# Designing a nanobody against carboxymuconolactone decarboxylase

The target is carboxymuconolactone decarboxylase from Actinomycetes, possibly a single domain of it: MTTLRSRLPDPARYIPEVGTIAGATQQAIHNGAVPDTTIHLVQLRAGQLGGSTYQTVRQTAELRKAGETEERITAVASWRNAPYFTDAERVALELTVAVLTPNPSG

The binder is a nanobody (VHH) with this starting sequence: QVQLVEYGGGSVQAGGYLRLSCVASGSTSSISVVGWYRQAPGKERELVASITKNLPPGYADSVKGRFTISRDNAKNTVYLQMNSLKPEDTAVYYCAALDILNYFKEYWGQGTQVTVSS

Backbone model:
Amino acid sequence: MTTLRSRLPDPARYIPEVGTIAGATQQAIHNGAVPDTTIHLVQLRAGQLGGSTYQTVRQTAELRKAGETEERITAVASWRNAPYFTDAERVALELTVAVLTPNPSG
Amino acid sequence: QVQLVEYGGGSVQAGGYLRLSCVASGSTSSISVVGWYRQAPGKERELVASITKNLPPGYADSVKGRFTISRDNAKNTVYLQMNSLKPEDTAVYYCAALDILNYFKEYWGQGTQVTVSS
């Protein structure tokens, strides 16, 4: 399991605040590399939020193929309170929710 | 398929202010995060500020309290208001956009020069 501390000097608390979001965004944009696991976690959460059985089943299969535990896969739907995700993964999941959540003003 | 163009760079004296604009065109509805980066000569490109739908903006410690990022969705534009400028803020400033749902696809502008003289 990859930890956020290996990518950032500031190990922010697990509340996705400004410093954590900025750090994860910087890492993803600057080096252009995001772990395949993070990509699949994002796609799984997106499938859940969008109600896509196909995407949810497909991304679950990709995570299993990559050797991820059932605890991590199952917990993606309730990731905020789960102890199974690195800070970087939590930021990616937070961004997924933010992007897919309807904007009250728009 | 997304293009970003920065505006508003220039030369100012220390203590001055500038407002940068990042205008996006193309398939902009897929963009997740927009950030401002800067690169001084001989240094690595560093994140200055970022803005995401439905989350508070983020800032580098070196600019907190002086810079403000904001966006105007109707104009597909993200702004960086830079107040109390210092010579250390001299750099090329780049706008970058990230589509995390499209496998973290990145888009970059060409950059705009900001020069702060003593």
């Amino acid at each position: 399991m990859t930890t956020l501390r290996s990518r950032l000097p500031d190990p922010a608390r697990y509340i996705p605040e400004v410093g954590t979001i900025a750090g994860a965004t910087q890492q993803a944009i600057h080096n252009g590399a995001v772990p395949d696991t993070t990509i699949h976690l994002v796609q799984l959460r997106a499938g859940q939020l969008g109600g896509s059985t196909y995407q949810t089943v497909r991304q679950t299969a990709e995570l299993r193929k990559a050797g991820e535990t059932e605890e991590r896969i199952t917990a993606v739907a309730s990731w905020r309170n789960a102890p199974y995700f690195t800070d970087a993964e939590r930021v990616a999941l937070e961004l997924t929710v933010a992007v897919l959540t309807p904007n009250p003003s728009g | 398929q997304v293009q970003l163009v920065e505006y508003g760079g220039g030369s100012v004296q220390a203590g001055g202010y500038l407002r940068l604009s990042c205008v996006a065109s193309g398939s902009t509805s897929s963009i997740s995060v927009v950030g401002w980066y800067r690169q001084a000569p001989g240094k690595e490109r560093e994140l200055v500020a970022s803005i995401t739908k439905n989350l508070p903006p983020g800032y580098a410690d070196s600019v907190k309290g002086r810079f403000t990022i904001s966006r105007d969705n109707a104009k597909n534009t993200v702004y960086l208001q830079m107040n109390s400028l210092k010579p250390e803020d001299t750099a090329v400033y780049y706008c970058a956009a990230l589509d995390i749902l499209n496998y973290f696809k990145e888009y970059w502008g060409q950059g705009t020069q900001v020069t702060v003289s003593s």

The site is a largely helical, hydrophobic surface that includes target I29, I39, V42, L95, A98 and V99, bordered by polar Q43 and a loop containing T101. The nanobody approaches it mainly through its CDR2 and CDR3 loops. Numbering runs sequentially along each chain, without an antibody scheme.

All structures and binding effects here are computed, not measured. Each variant is made from, and compared with, the current lead, which is initially the starting design.

## K to Y at position 53

Binder K53, in CDR2, hydrogen-bonds to the backbone of target T101. What happens to predicted binding when it becomes Y?

Prediction: It likely stays put, and the current lead stands. Y53 only grazes T101. Losing the hydrogen bond costs little, which suggests that it is not essential in this design.

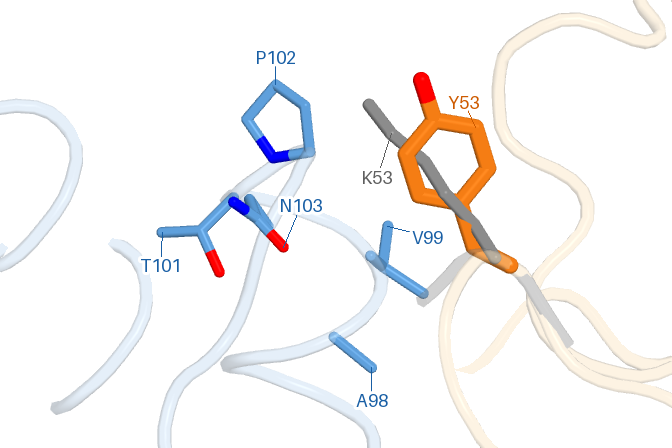
K to Y at position 53 near target V99, T101 and P102, with the old side chain gray, the new one orange and target residues blue. In every panel, a dashed line is a polar contact in that particular model; the text follows the consensus of the predictions, so the two can differ.

## F to H at position 104

Binder F104, in CDR3, rests against target V34, T38, I39 and V42. Does H confer improved recognition of the target?

Prediction: No, recognition worsens sharply, and the replacement is dropped. The variant has no reliably modelled placement. Histidine keeps a ring but is smaller and more polar, probably a poor match for this oily patch.

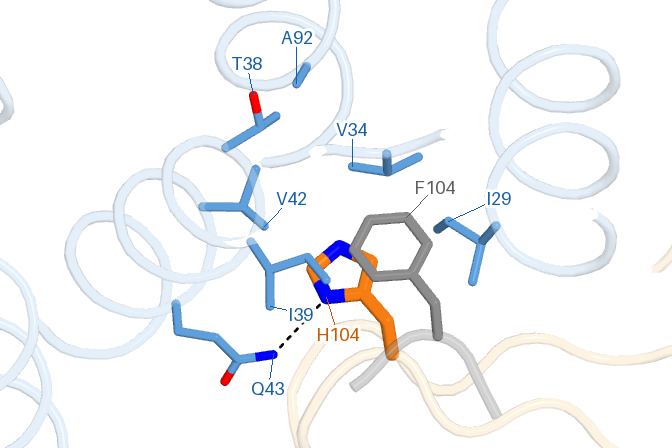
F to H at position 104, with target V34, T38, I39 and V42.

## L to Y at position 101

Binder L101, in CDR3, lies against target V99 and L100, and its backbone hydrogen-bonds to target Q43. If we swap in Y, does the binder hold on any differently?

Prediction: Yes, it loses much of its hold, so L stays. No dependable arrangement of the complex emerges. A long, rigid tyrosine may not fit where leucine does.

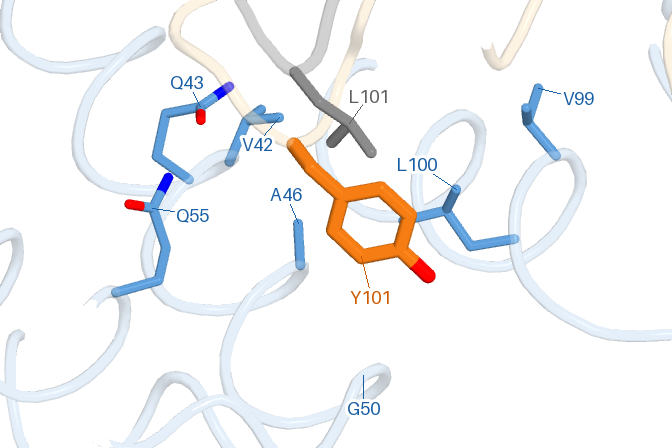
L to Y at position 101, with target Q43, V99 and L100.

## Y to I at position 103 and F to W at position 104

In CDR3, binder Y103 leans on target I39, while F104 meets V34, T38, I39 and V42. Is the variant with I103 and W104 predicted to be the better binder?

Prediction: No, predicted far worse, and neither is kept. Its position on the target is uncertain. Tryptophan may be too large for the patch, but either replacement could be responsible.

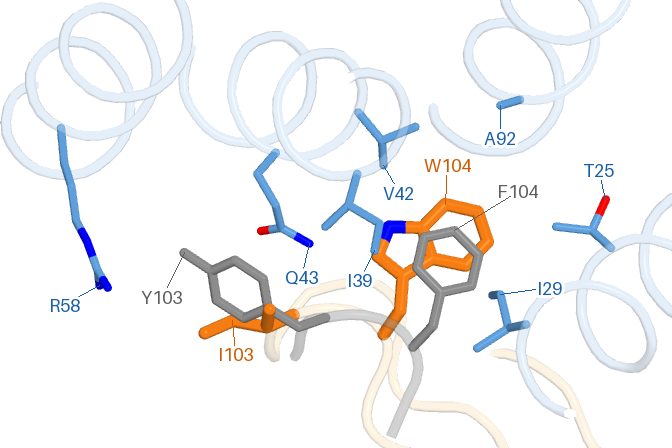
Y to I at position 103 and F to W at position 104, with target I39, V42 and Q43.

## S to F at position 32

Binder S32, in CDR1, lightly brushes target V99. What happens to predicted binding when it becomes F?

Prediction: It likely goes down, so S stays. F32 does settle against V99, so the contacts do not explain the loss. Added hydrophobic contact is not automatically a gain.

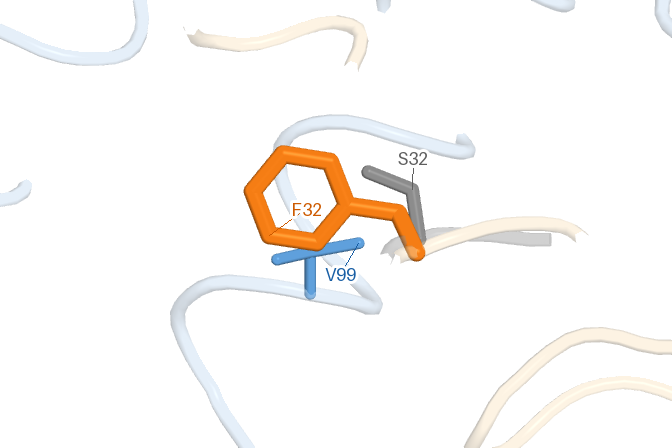
S to F at position 32, with target V99.

## Y to F at position 59

Binder Y59, in CDR2, makes no lasting contact with the target. Does F confer improved recognition?

Prediction: No; recognition is about the same, and the current lead stands. F59 just reaches target T20. The hydroxyl it gives up apparently contributes little at this fringe position.

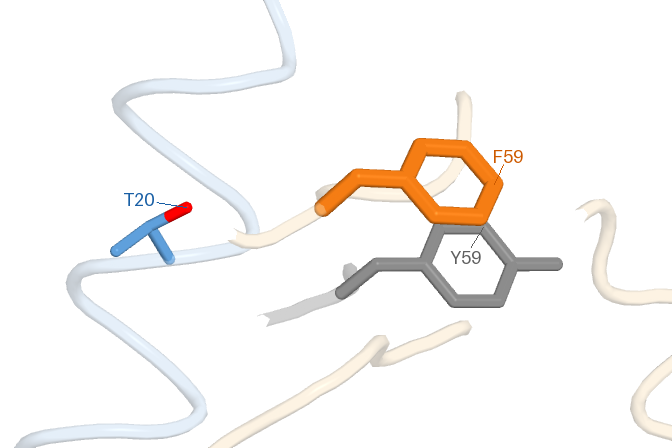
Y to F at position 59, with target T20.

## S to K at position 50 and I to F at position 100

Binder S50, in CDR2, grazes target A22, and I100, in CDR3, presses against target L95 and T96. If we swap in K50 and F100, does the binder hold on any differently?

Prediction: Yes, its hold weakens greatly, and both are discarded. The complex cannot be modelled with confidence. Both replacements add bulk and one adds charge, so crowding is plausible, though their effects cannot be separated.

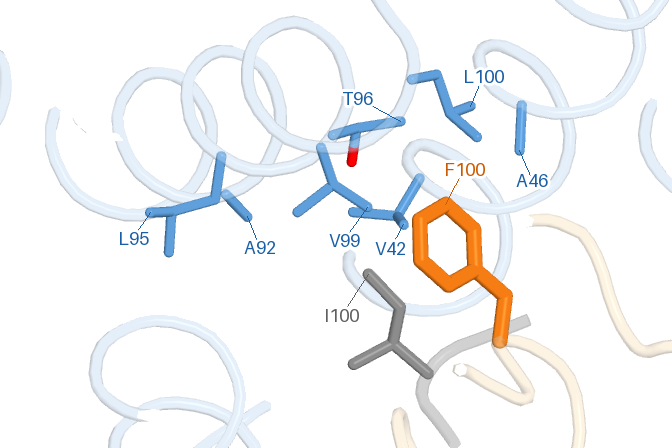
I to F at position 100, with target V42, L95, T96 and V99.

## F to S at position 104

Binder F104 covers the target patch formed by V34, T38, I39 and V42. Is the S variant predicted to be the better binder?

Prediction: No, predicted far worse, so F stays. No convincing docked arrangement appears. Small, polar serine would leave the patch uncovered. Together with the H and W variants, this suggests that phenylalanine supplies both a suitable size and a nonpolar surface.

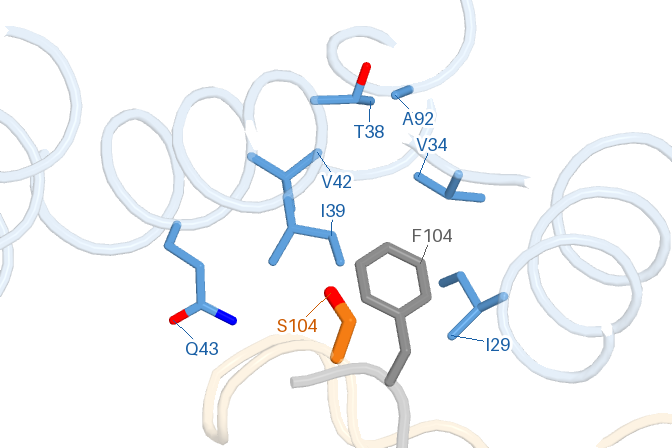
F to S at position 104, with target V34, T38, I39 and V42.

## I to Y at position 100

Binder I100 sits against the target helix at L95 and T96. What happens to predicted binding when it alone becomes Y?

Prediction: It likely goes down steeply, so I stays. The variant finds no well-defined placement. As the variant containing F100 fares similarly, the space probably cannot take an aromatic ring.

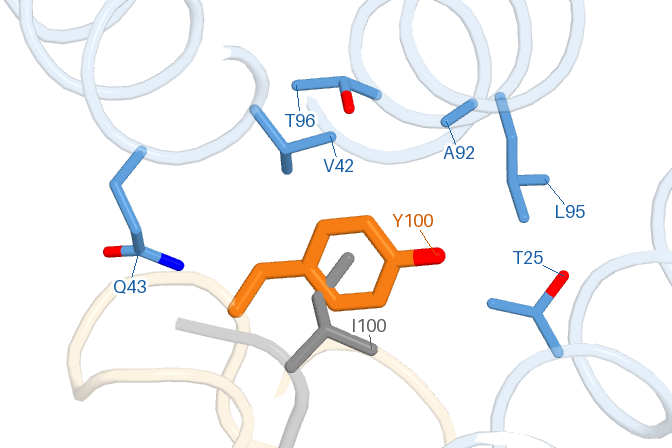
I to Y at position 100, with target V42, L95 and T96.

## P to T at position 57

Binder P57, in CDR2, has no consistent contact with the target. Does T confer improved recognition?

Prediction: Yes, recognition improves, and this variant becomes the current lead. T57 makes only glancing contact with target G19, hardly enough to explain the gain. Removing proline's backbone constraint may let CDR2 settle more comfortably.

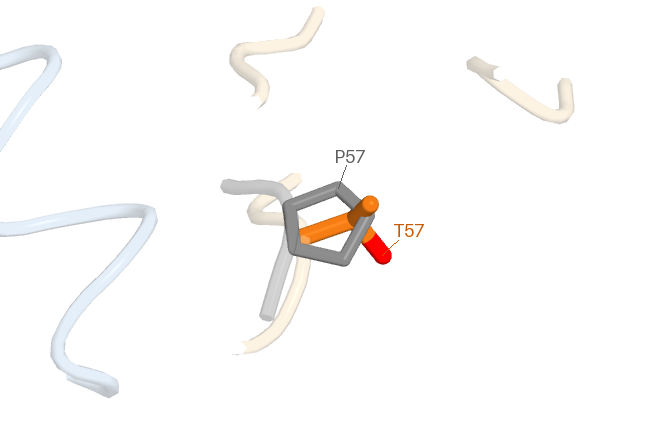
P to T at position 57, with no target residue close enough to be drawn.

## E to F at position 106

In the current lead, binder E106, in CDR3, skims target I29 and H30. If we swap in F, does the binder hold on any differently?

Prediction: Not really; much the same as before, so E stays. F106 rests on target Q26 and I29. Similar results for an acid and an aromatic ring suggest a tolerant position.

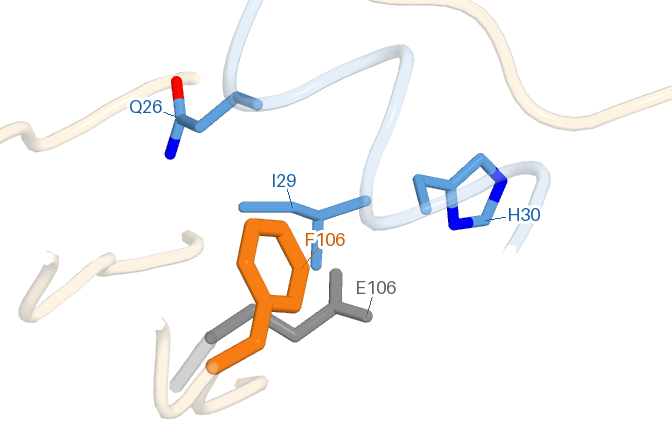
E to F at position 106, with target Q26, I29 and H30.

## L to Y at position 55

Binder L55, in CDR2, nestles against target V18 and A98. Is the Y variant predicted to be the better binder?

Prediction: No, predicted worse, and it is set aside. Y55 loses V18 and only brushes A98. Elsewhere, binder E106 gains a hydrogen bond to the target H30 backbone, while the binder A96 backbone loses one to target Q26. Leucine's compact, branched shape probably suits these small nonpolar neighbors better.

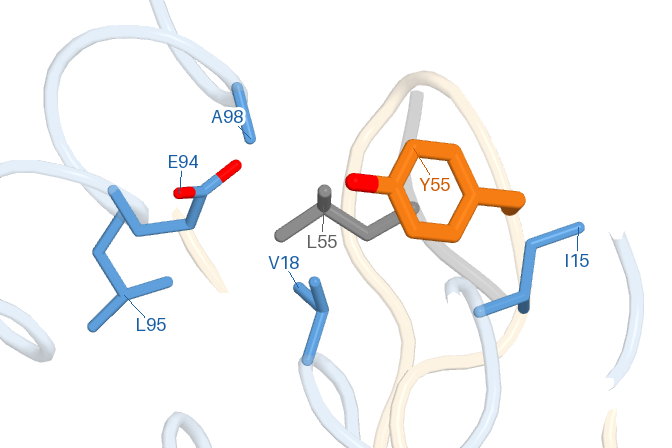
L to Y at position 55, with target V18, L95 and A98.

## S to L at position 32 and G to T at position 35

In CDR1, binder S32 lightly touches target V99, and G35 lightly touches target Q26. What happens to predicted binding with L32 and T35?

Prediction: It likely goes down, and neither is kept. L32 makes no steady contact. T35 hydrogen-bonds to Q26, but binder Y37 loses its contact with that residue. Both variants that enlarge position 32 fare worse, although here T35 may share the blame.

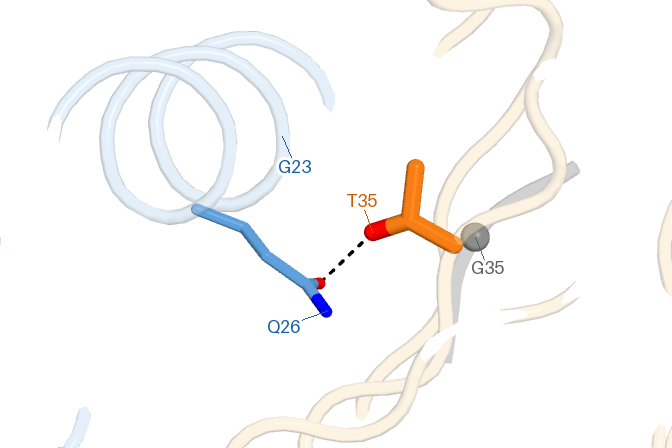
G to T at position 35, with target G23 and Q26.

## N to D at position 54

Binder N54, in CDR2, hydrogen-bonds to the backbone of target A98 and T101 and lies against A98 and P104. Does D confer improved recognition?

Prediction: No, recognition worsens, so N stays. D54 loses the hydrogen bonds and merely skims A98 and T101. Asparagine's amide can donate hydrogen bonds to backbone carbonyls, while charged aspartate cannot, which probably accounts for the loss.

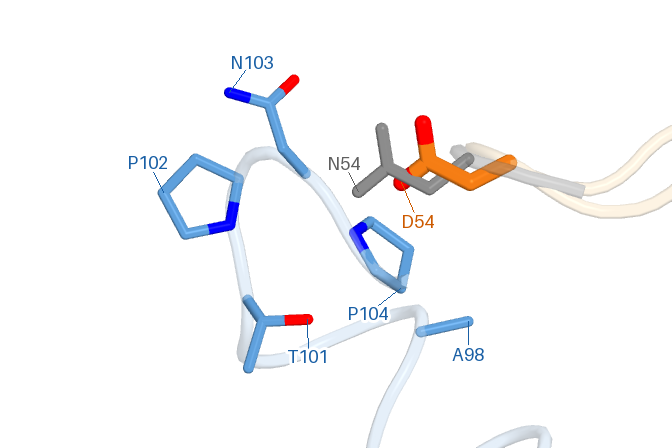
N to D at position 54, with target A98, T101 and P104.

## L to Q at position 101 and E to T at position 106

Binder L101 contacts target L100 and hydrogen-bonds through its backbone to Q43, while E106 grazes I29 and H30. If we swap in Q101 and T106, does the binder hold on any differently?

Prediction: Yes, it loses some hold, and both are dropped. Q101 still meets L100 but loses the Q43 bond, and T106 just brushes I29.

Elsewhere, the binder I100 backbone picks up a hydrogen bond to Q43, binder Y103 forms one with target Q59, and binder P56 meets target G19. Binder L98 loses target Q26, and F104 loses V34. A polar side chain at 101 may unsettle CDR3, but the pair does not isolate that effect.

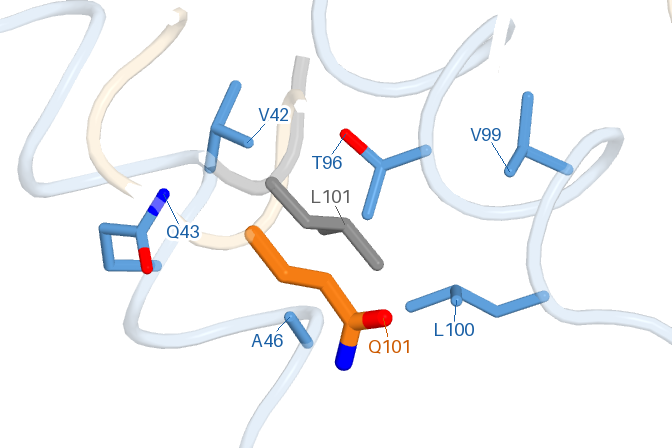
L to Q at position 101, with target Q43, V99 and L100.

## T to P at position 57 and I to L at position 100

Binder T57 grazes target G19, and I100 rests on target L95 and T96. Is the variant with P57 and L100 predicted to be the better binder?

Prediction: No, predicted worse, and the current lead stands. P57 has no steady contact. Binder L100 keeps L95 and T96 and adds target V42, while the binder A96 backbone loses its bond to Q26. Restoring proline undoes an earlier gain and could explain the decline, so leucine's own effect is unclear.

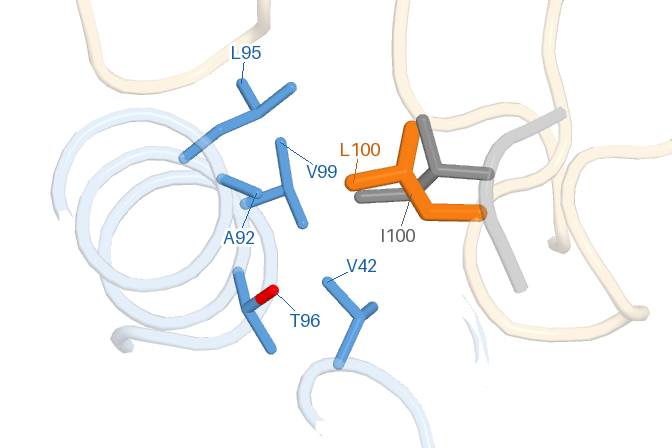
I to L at position 100, with target V42, L95 and T96.

## A to P at position 97

Binder A97, at the base of CDR3, makes slight contact with target Q26. What happens to predicted binding when it becomes P?

Prediction: It likely falls sharply, so A stays. The variant cannot be placed reliably. Proline restricts the backbone and removes an amide hydrogen, which may distort the strand leading into CDR3.

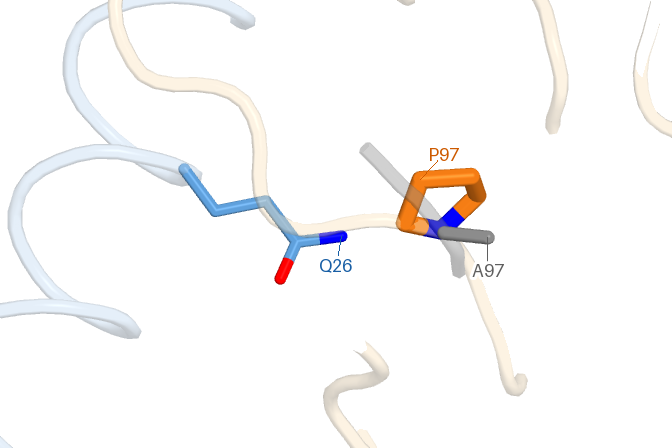
A to P at position 97 near target Q26, with the variant laid onto the earlier design's pose.

## I to V at position 100 and Y to R at position 103

Binder I100 contacts target L95 and T96, and Y103 contacts target I39. Do V100 and R103 confer improved recognition?

Prediction: Yes, recognition improves, and both enter the current lead. V100 keeps L95. R103 still lies along I39 and forms a salt bridge with target D36, while binder F104 gains contact with T38. Arginine can cover a nonpolar residue with its stem and pair its tip with an acid, a plausible benefit, though valine may also contribute.

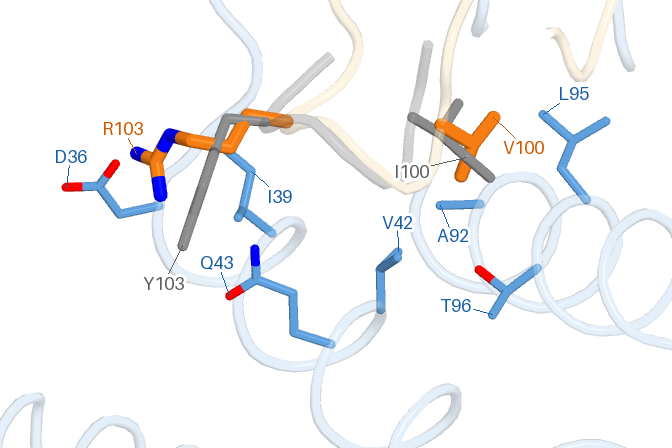
I to V at position 100 and Y to R at position 103, with target D36, I39 and L95.

## T to I at position 52

In the current lead, binder T52, in CDR2, only brushes target L95. If we swap in I, does the binder hold on any differently?

Prediction: Yes, it holds on better, and this variant becomes the current lead. I52 sits firmly against L95, and the binder shifts on the target. Binder K53 gains contact with V99, and V100 with T96 and V99, while L101 loses V99 and F104 loses T38. Isoleucine keeps threonine's branching without the hydroxyl, probably a better match for leucine, although the shift may matter too.

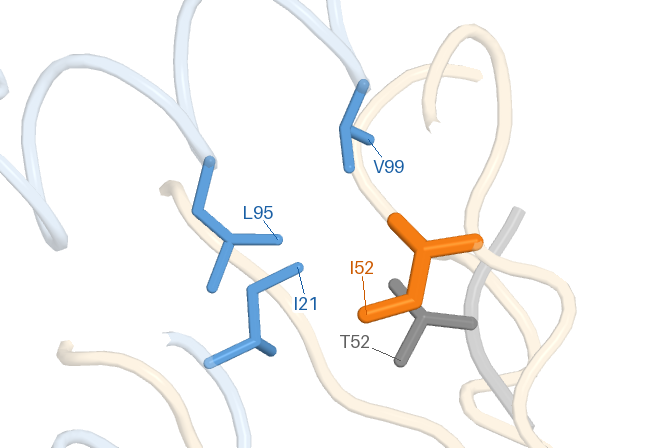
T to I at position 52, with target I21, L95 and V99.

## The resulting design

The best design overall carries T to I at position 52, P to T at position 57, I to V at position 100 and Y to R at position 103. It is predicted to bind far better than the starting design, with a confidently modelled interface.

Its sequence is: QVQLVEYGGGSVQAGGYLRLSCVASGSTSSISVVGWYRQAPGKERELVASIIKNLPTGYADSVKGRFTISRDNAKNTVYLQMNSLKPEDTAVYYCAALDVLNRFKEYWGQGTQVTVSS

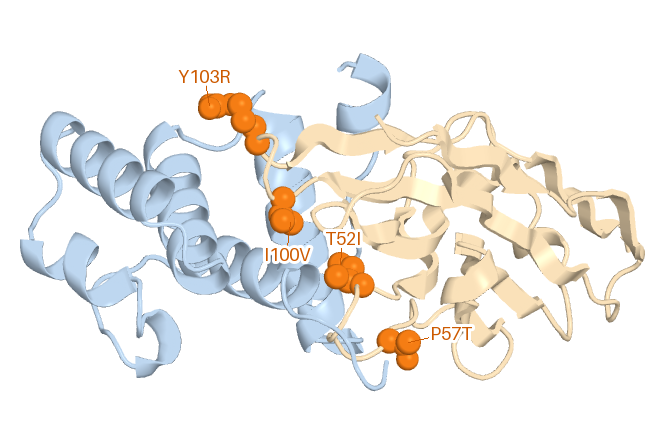
The whole final complex, with the target pale blue, the binder pale orange and side chains that differ from the start shown as orange spheres.

## What does this target want from a binder?

The predictions favor closely fitted hydrophobic side chains at the center. Binder F104 covers target V34, I39, V42, A92 and L95. Aliphatic residues surround it: binder I52 against target L95, L55 against I21 and A98, V100 against T96, V99 and L100, and L101 against L100.

Around that core, they favor matched polar groups. Binder N54 bonds to the backbone of target A98 and T101, and the binder L101 backbone bonds to Q43. R103 pairs with target D36, though it is only tested alongside V100. Threonine is preferred to proline at binder position 57, while positions 53, 59 and 106 each tolerate the aromatic replacement tried.

The predictions argue against aromatic rings at binder positions 32, 55, 100 and 101, smaller polar residues at 104, aspartate at 54 and proline at 97. On this target, they favor side chains that fit the available space over those that simply add bulk.